User: The target is a glutaredoxin domain-containing protein from Actinomycetota: MARDVVLYVEQPGSMEGTQTEEFLREMGVNFTIRNIADGDEKAVAELERLEASTTPVTVAGDEVIVGFDRERLEKLAKS

The starting binder is a nanobody: EVQLVESGGGLVQAGGSLRLSCVASGISVSGRVMAWYRQPPGNERDWVATIGRKFTFYADSVKGRFTVSRDNAKNTLYLQMNSLEPEDTATYYCWDSGLDIWGQGTLVTVSS

Co-folded model of the target and the binder:
């Protein structure tokens, strides 16, 4: 079953955000991007609910991955 | 009628500081997701910072130099800009996310 994956970013201009997005695409993960630089109010609210004060953040079910965490992102892609 | 009016722009030398104001009317700024954007001459509008209810998020290019704050009593959003660089030259706009409304902008020119 496909798992809903959301990637929160601040783009353009974020290297970690770019790395995370490119990595998820390379691994074949289907995900939705929410970019707070576009003024996505719901994304800001969700980040605050998750207690995340920075991006990128990858959310999949109960898993919340802050930053470009290759090991955790690989496990997410293989799960 | 809801309006956002920016002010505080001007000419400043590199290394200097300015504080921009965004005065709102017709809505309260309290608890709203609001942002600052800037448009350098001849370029597209760039995101600068967003203030939410709990956190403020900053573009990498301004982190540590710019601070957003909110004064509910004056119904005003501020952008404190320190250690200004010529690359910060732009028209700065205040924006309200919920209503998708923009101010008219205030010009900041940073000379070397």
């Amino acid at each position: 079953m496909a798992r809903d994956v959301v990637l929160y970013v601040e783009q353009p201009g974020s290297m970690e955000g770019t790395q995370t997005e490119e990595f998820l695409r390379e691994m074949g993960v289907n995900f939705t991007i929410r970019n707070i630089a576009d003024g996505d109010e719901k994304a800001v609210a969700e980040l605050e609910r998750l207690e995340a004060s920075t991006t990128p953040v990858t959310v999949a079910g109960d898993e919340v991955i802050v930053g470009f965490d290759r090991e955790r992102l690989e496990k997410l892609a293989k799960s | 009628e809801v309006q956002l009016v920016e002010s505080g722009g001007g000419l400043v030398q590199a290394g200097g500081s300015l504080r921009l104001s965004c005065v709102a009317s017709g809505i309260s700024v309290s608890g709203r997701v609001m942002a600052w954007y800037r448009q350098p001459p001849g370029n597209e509008r760039d995101w600068v910072a967003t203030i939410g209810r709990k956190f403020t998020f900053y573009a990498d290019s301004v982190k540590g130099r710019f601070t957003v704050s909110r004064d509910n009593a004056k119904n005003t959003l501020y952008l404190q800009m320190n250690s200004l660089e010529p690359e910060d030259t732009a028209t700065y706009y205040c924006w309200d996310s919920g209503l998708d409304i923009w101010g008219q902008g205030t010009l900041v020119t940073v000379s070397s």

All structures and binding effects here are computed estimates that would need checking by experiment.

The first candidate is Y58T in the binder's CDR2, with each chain numbered sequentially. Y58 only grazes target E10. What is the verdict?

Model: Predicted to be beneficial, so Y58T enters the working design. T58 also just grazes target E10, so the contacts don't explain the gain.

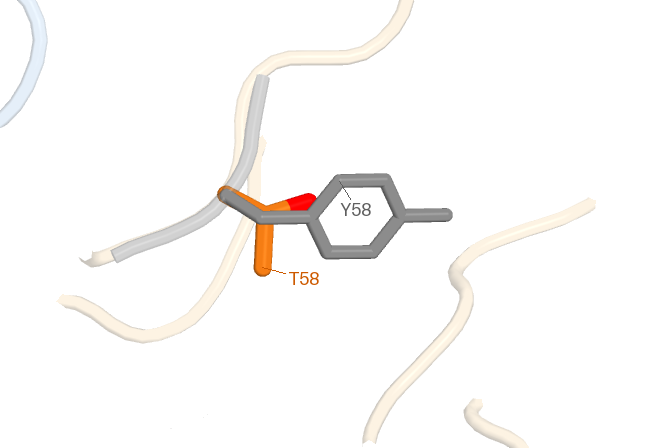
Y58T, with the old side chain gray and the new one orange; target residues, blue in close-ups, are too distant to appear here. These views use one predicted model apiece and draw its polar contacts as dashes; the description keeps to bonds found in a majority of the models.

User: Binder K54 in CDR2 packs against target E48, hydrogen-bonds to it through its own backbone, and forms a salt bridge with E51. Binder W95 in CDR3 rests on target G39. After K54N and W95H, how well does the nanobody bind?

Model: Far less well, by prediction, so neither swap stays. N54 keeps the backbone bond and meets target S53 but has no salt bridge, while H95 hydrogen-bonds to target E41. The pose shifts: binder V33, A35 and F57 gain contacts with target A45, E41 and V44, respectively, while binder Y37 loses its bond to target A37 and binder W47 leaves target E10. Losing either the charge or the broad ring could be responsible.

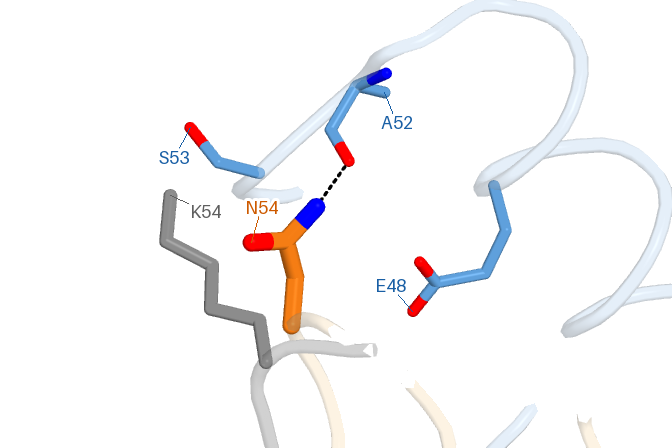
K54N with target E48, A52 and S53, the old binder overlaid on the new pose.

User: In the working design's CDR3, S97 hydrogen-bonds to target E41 and G98 brushes it. With S97A and G98S, would the binder hold on more firmly?

Model: Yes, the prediction is a firmer hold, and both swaps join Y58T. A97 packs against target E41, while S98 touches it only lightly. A methyl group may suit the glutamate's carbon stem better than a hydroxyl does, but neither swap can be credited alone.

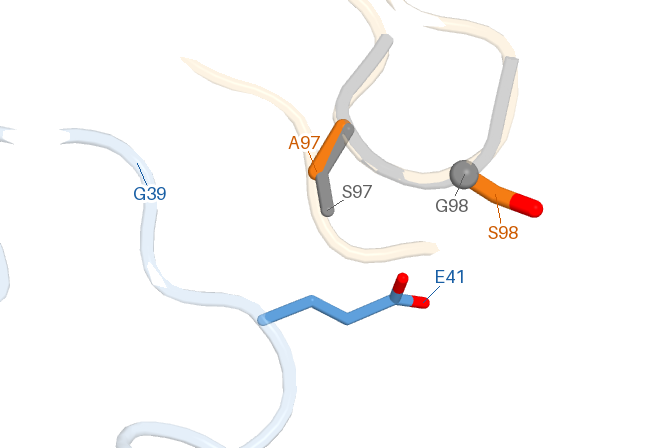
S97A and G98S with target G39 and E41.

User: In CDR2, binder G52 skims target V44 and E48. Binder F55 lies against target E48, E51, A52 and S53, and its backbone hydrogen-bonds to E48. True or false: G52K with F55N would outperform the working design.

Model: False, it is predicted to underperform badly, and both are dropped. No reliable pose emerges. Crowding at binder position 52 and loss of the aromatic ring at 55 are both plausible causes.

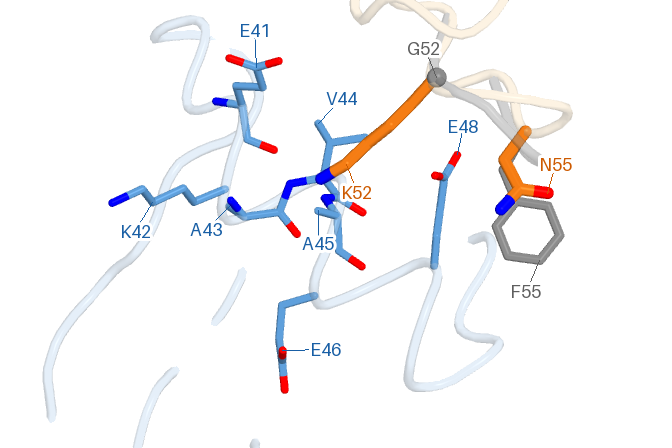
G52K and F55N overlaid on the earlier pose, with target E41, K42, A43, V44, A45, E46 and E48.

User: Binder F57 in CDR2 nestles against target E10, I36, L47 and S53, while binder S98 brushes target E41. Are F57H and S98R together good or bad for binding?

Model: Very bad, as modelled, so the working design stands. The candidate cannot be placed with confidence. Histidine may be too polar for target I36 and L47, though the bulky arginine could contribute too.

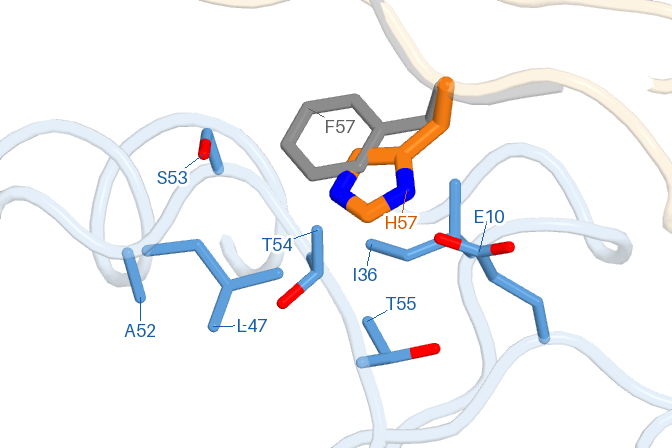
F57H overlaid on the earlier pose, with target E10, I36, L47, A52, S53, T54 and T55.

User: Binder T56 in CDR2 makes only marginal contact with target S53. What is the impact of T56H on binding strength?

Model: Predicted strength falls sharply, so T56 stays. H56 has no consistent contact with the target. So small a change in contacts doesn't explain the loss; perhaps threonine helps shape the loop between binder F55 and F57.

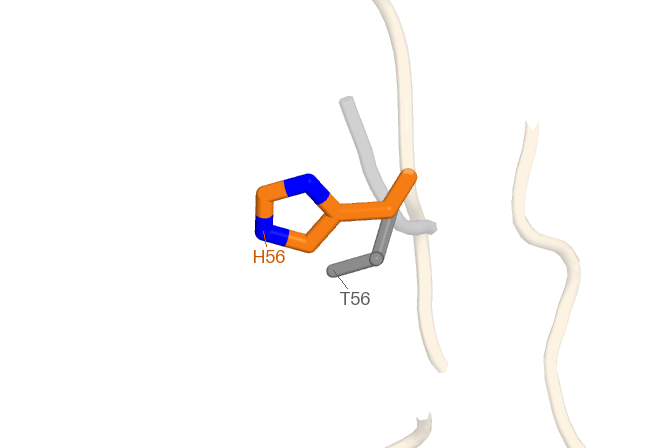
T56H, the old binder overlaid on the new pose, with no target residue near enough to draw.

User: Back to binder G52, which skims target V44 and E48. What is the verdict on G52L?

Model: Strongly detrimental in the prediction, and it is not kept. There is no dependable pose to inspect. Leucine may not fit so close to the target's helix, or the loop may need glycine's backbone freedom.

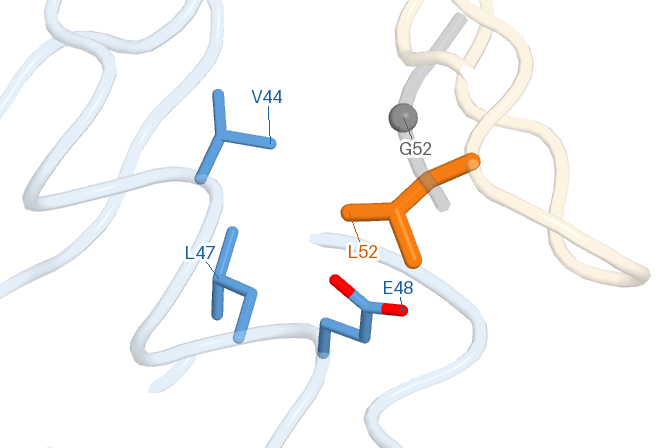
G52L with target V44, L47 and E48.

User: Binder S98 lightly touches target E41. How well does the nanobody bind after S98N?

Model: Probably less well, going by the prediction, so S98 remains. N98 makes the same faint contact with target E41, which leaves the decline unexplained.

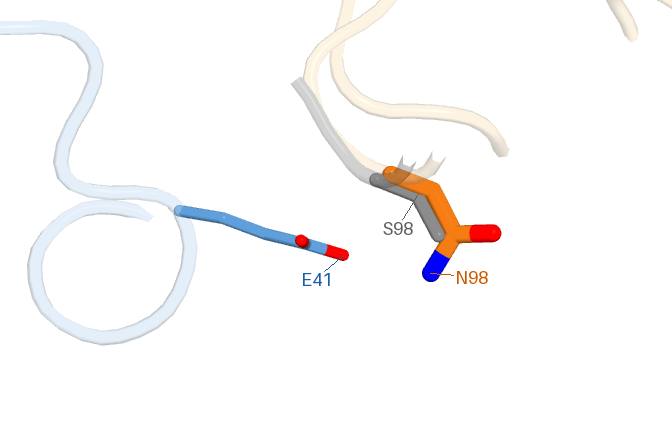
S98N with target E41.

User: In CDR2, the backbone of binder R53 hydrogen-bonds to target E48, and binder T56 grazes target S53. Would R53K with T56I give a firmer hold?

Model: No, a much weaker one is expected, and neither is adopted. K53 preserves the backbone bond, while I56 makes no lasting target contact. The contacts reveal little, but this result and T56H both fit a structural role for threonine. R53K may also carry a cost.

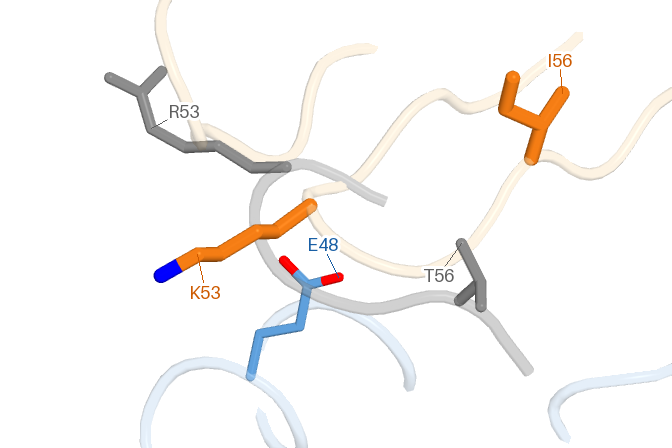
R53K and T56I with target E48.

User: Binder F57 sits against target E10, I36, L47 and S53. True or false: F57W would bind better than the working design.

Model: False, it is predicted to underperform, so F57 stays. W57 packs against target E10, I36, V44, L47 and E48 and hydrogen-bonds to the backbone of S53. Reaching more residues need not mean fitting better, and the larger ring may sit less comfortably in this patch.

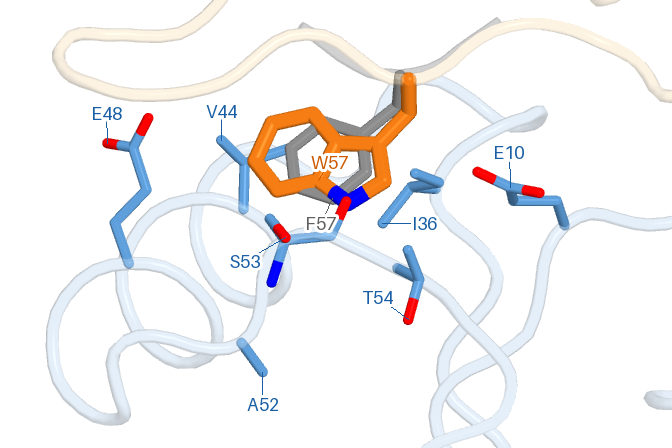
F57W with target E10, I36, V44, E48, A52, S53 and T54.

User: G52D replaces the binder glycine that just reaches target V44 and E48. Good or bad for binding?

Model: Bad by a wide predicted margin, so G52 is retained. No trustworthy pose results. Aspartate could repel target E48, but candidates with leucine or lysine here also fare poorly, suggesting that space or backbone shape matters more than charge.

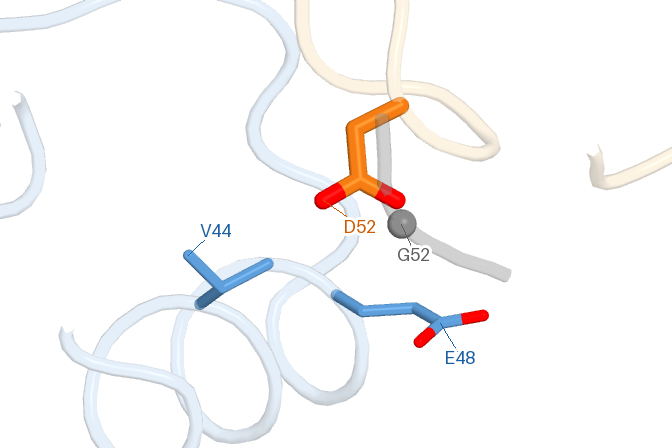
G52D with target V44 and E48.

User: Binder A97 rests against target E41. How does A97R affect binding strength?

Model: Computed strength drops steeply, and the swap is discarded. The binder's placement becomes uncertain. Although arginine could in principle pair with glutamate, its long side chain may not fit where a methyl group does.

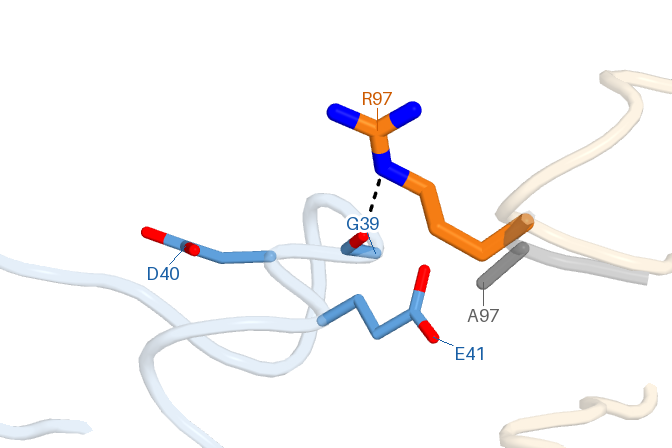
A97R with target G39, D40 and E41.

User: Binder K54 packs against target E48, hydrogen-bonds with it, including to its backbone, and forms a salt bridge with E51. Binder S98 skims target E41. What is the verdict on K54L with S98Y?

Model: Predicted to be highly detrimental, so neither carries forward. No convincing pose is found. Leucine cannot form the salt bridge, a loss shared with K54N, but neither candidate isolates position 54, and the large tyrosine could also matter.

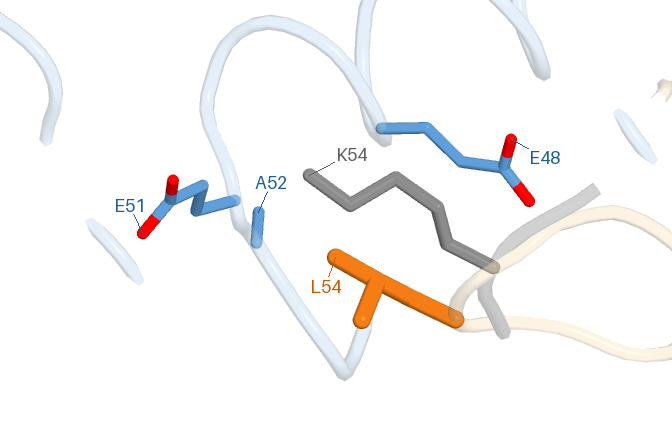
K54L with target E48, E51 and A52.

User: Binder F57 touches target E10 as well as I36, L47 and S53. After F57R, how well does the nanobody bind?

Model: Much less well, the prediction says, and the working design is unchanged. The pose is too uncertain to read contacts from. Placing a charge against the hydrophobic I36 and L47 of the target probably costs more than any attraction to E10 repays.

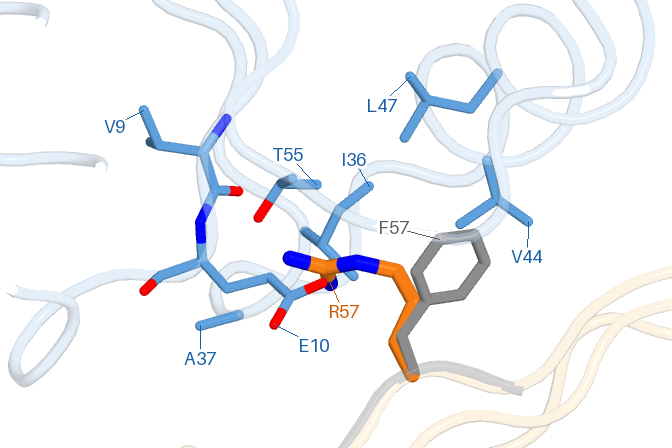
F57R overlaid on the earlier pose, with target V9, E10, I36, A37, V44, L47 and T55.

User: Binder F55 covers target E48, E51, A52 and S53, with a backbone bond to E48, and binder A97 leans on target E41. Would F55L with A97G hold the target more firmly?

Model: No, far less firmly as modelled, so both are set aside. L55 keeps the backbone bond but loses target A52, and G97 scarcely reaches target E41, to which binder S98 now hydrogen-bonds. Binder K54 loses its salt bridge to target E51 and its bond to E48's backbone, and binder F57 leaves target E10. Trimming side chains seems to loosen the wider interface, though each swap's share is unknown.

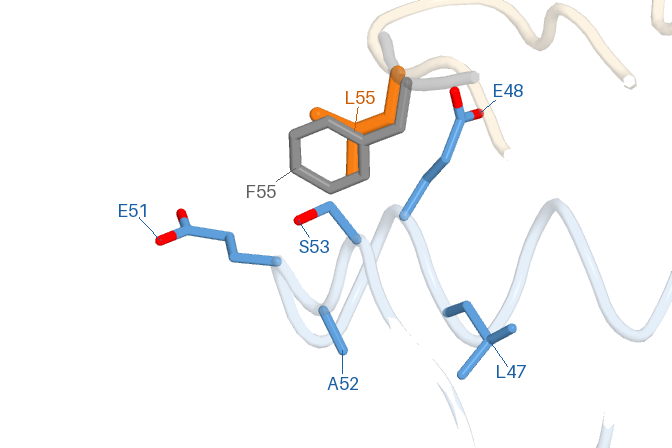
F55L with target L47, E48, E51, A52 and S53.

User: F55K alone replaces that same binder ring on target E48, E51, A52 and S53. True or false: it would outperform the working design.

Model: False, it is expected to fall far short, so F55 stays. K55 touches the same residues and keeps the backbone bond, while binder F57 loses contact with target E10. Despite the nearby glutamates, a flexible, positive chain appears a poor substitute for a flat aromatic face.

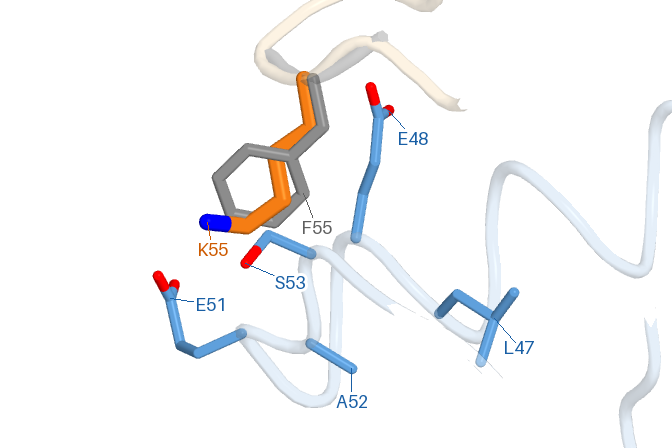
F55K with target L47, E48, E51, A52 and S53.

User: Which design comes out best overall?

Model: The working design with Y58T, S97A and G98S. It is predicted to bind far better than the start, with moderate confidence in its modelled interface.

Its sequence is: EVQLVESGGGLVQAGGSLRLSCVASGISVSGRVMAWYRQPPGNERDWVATIGRKFTFTADSVKGRFTVSRDNAKNTLYLQMNSLEPEDTATYYCWDASLDIWGQGTLVTVSS

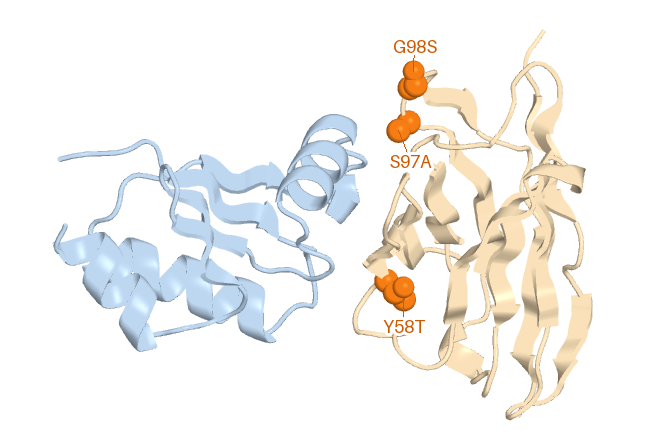
The final complex, target pale blue and binder pale orange, with side chains that differ from the start as orange spheres.

User: What does this target want from a binder?

Model: The predictions favor phenylalanine at two CDR2 positions: F55 over target E48, E51, A52 and S53, and F57 against target E10, I36, L47 and S53. The backbone of binder residues 53 to 55 hydrogen-bonds to target E48, and binder K54 supplies a positive partner for target E51. Binder G52 and T56 are favored despite little contact, possibly for fit and loop shape, and threonine is preferred to tyrosine at 58.

In CDR3, they favor W95 on target G39 and the small A97 and S98 pair beside target E41. The rest of the modelled interface, never varied here, has binder V33 on target E41 and V44, framework Y37 bonding to the backbone of target A37 and G39, and framework W47 on target E10, I36 and A37.

The predictions argue against adding a side chain at binder position 52, enlarging 56, 97 or 98, or replacing either phenylalanine. They also discourage adding positive charge simply because the site is acidic: close packing appears to matter more.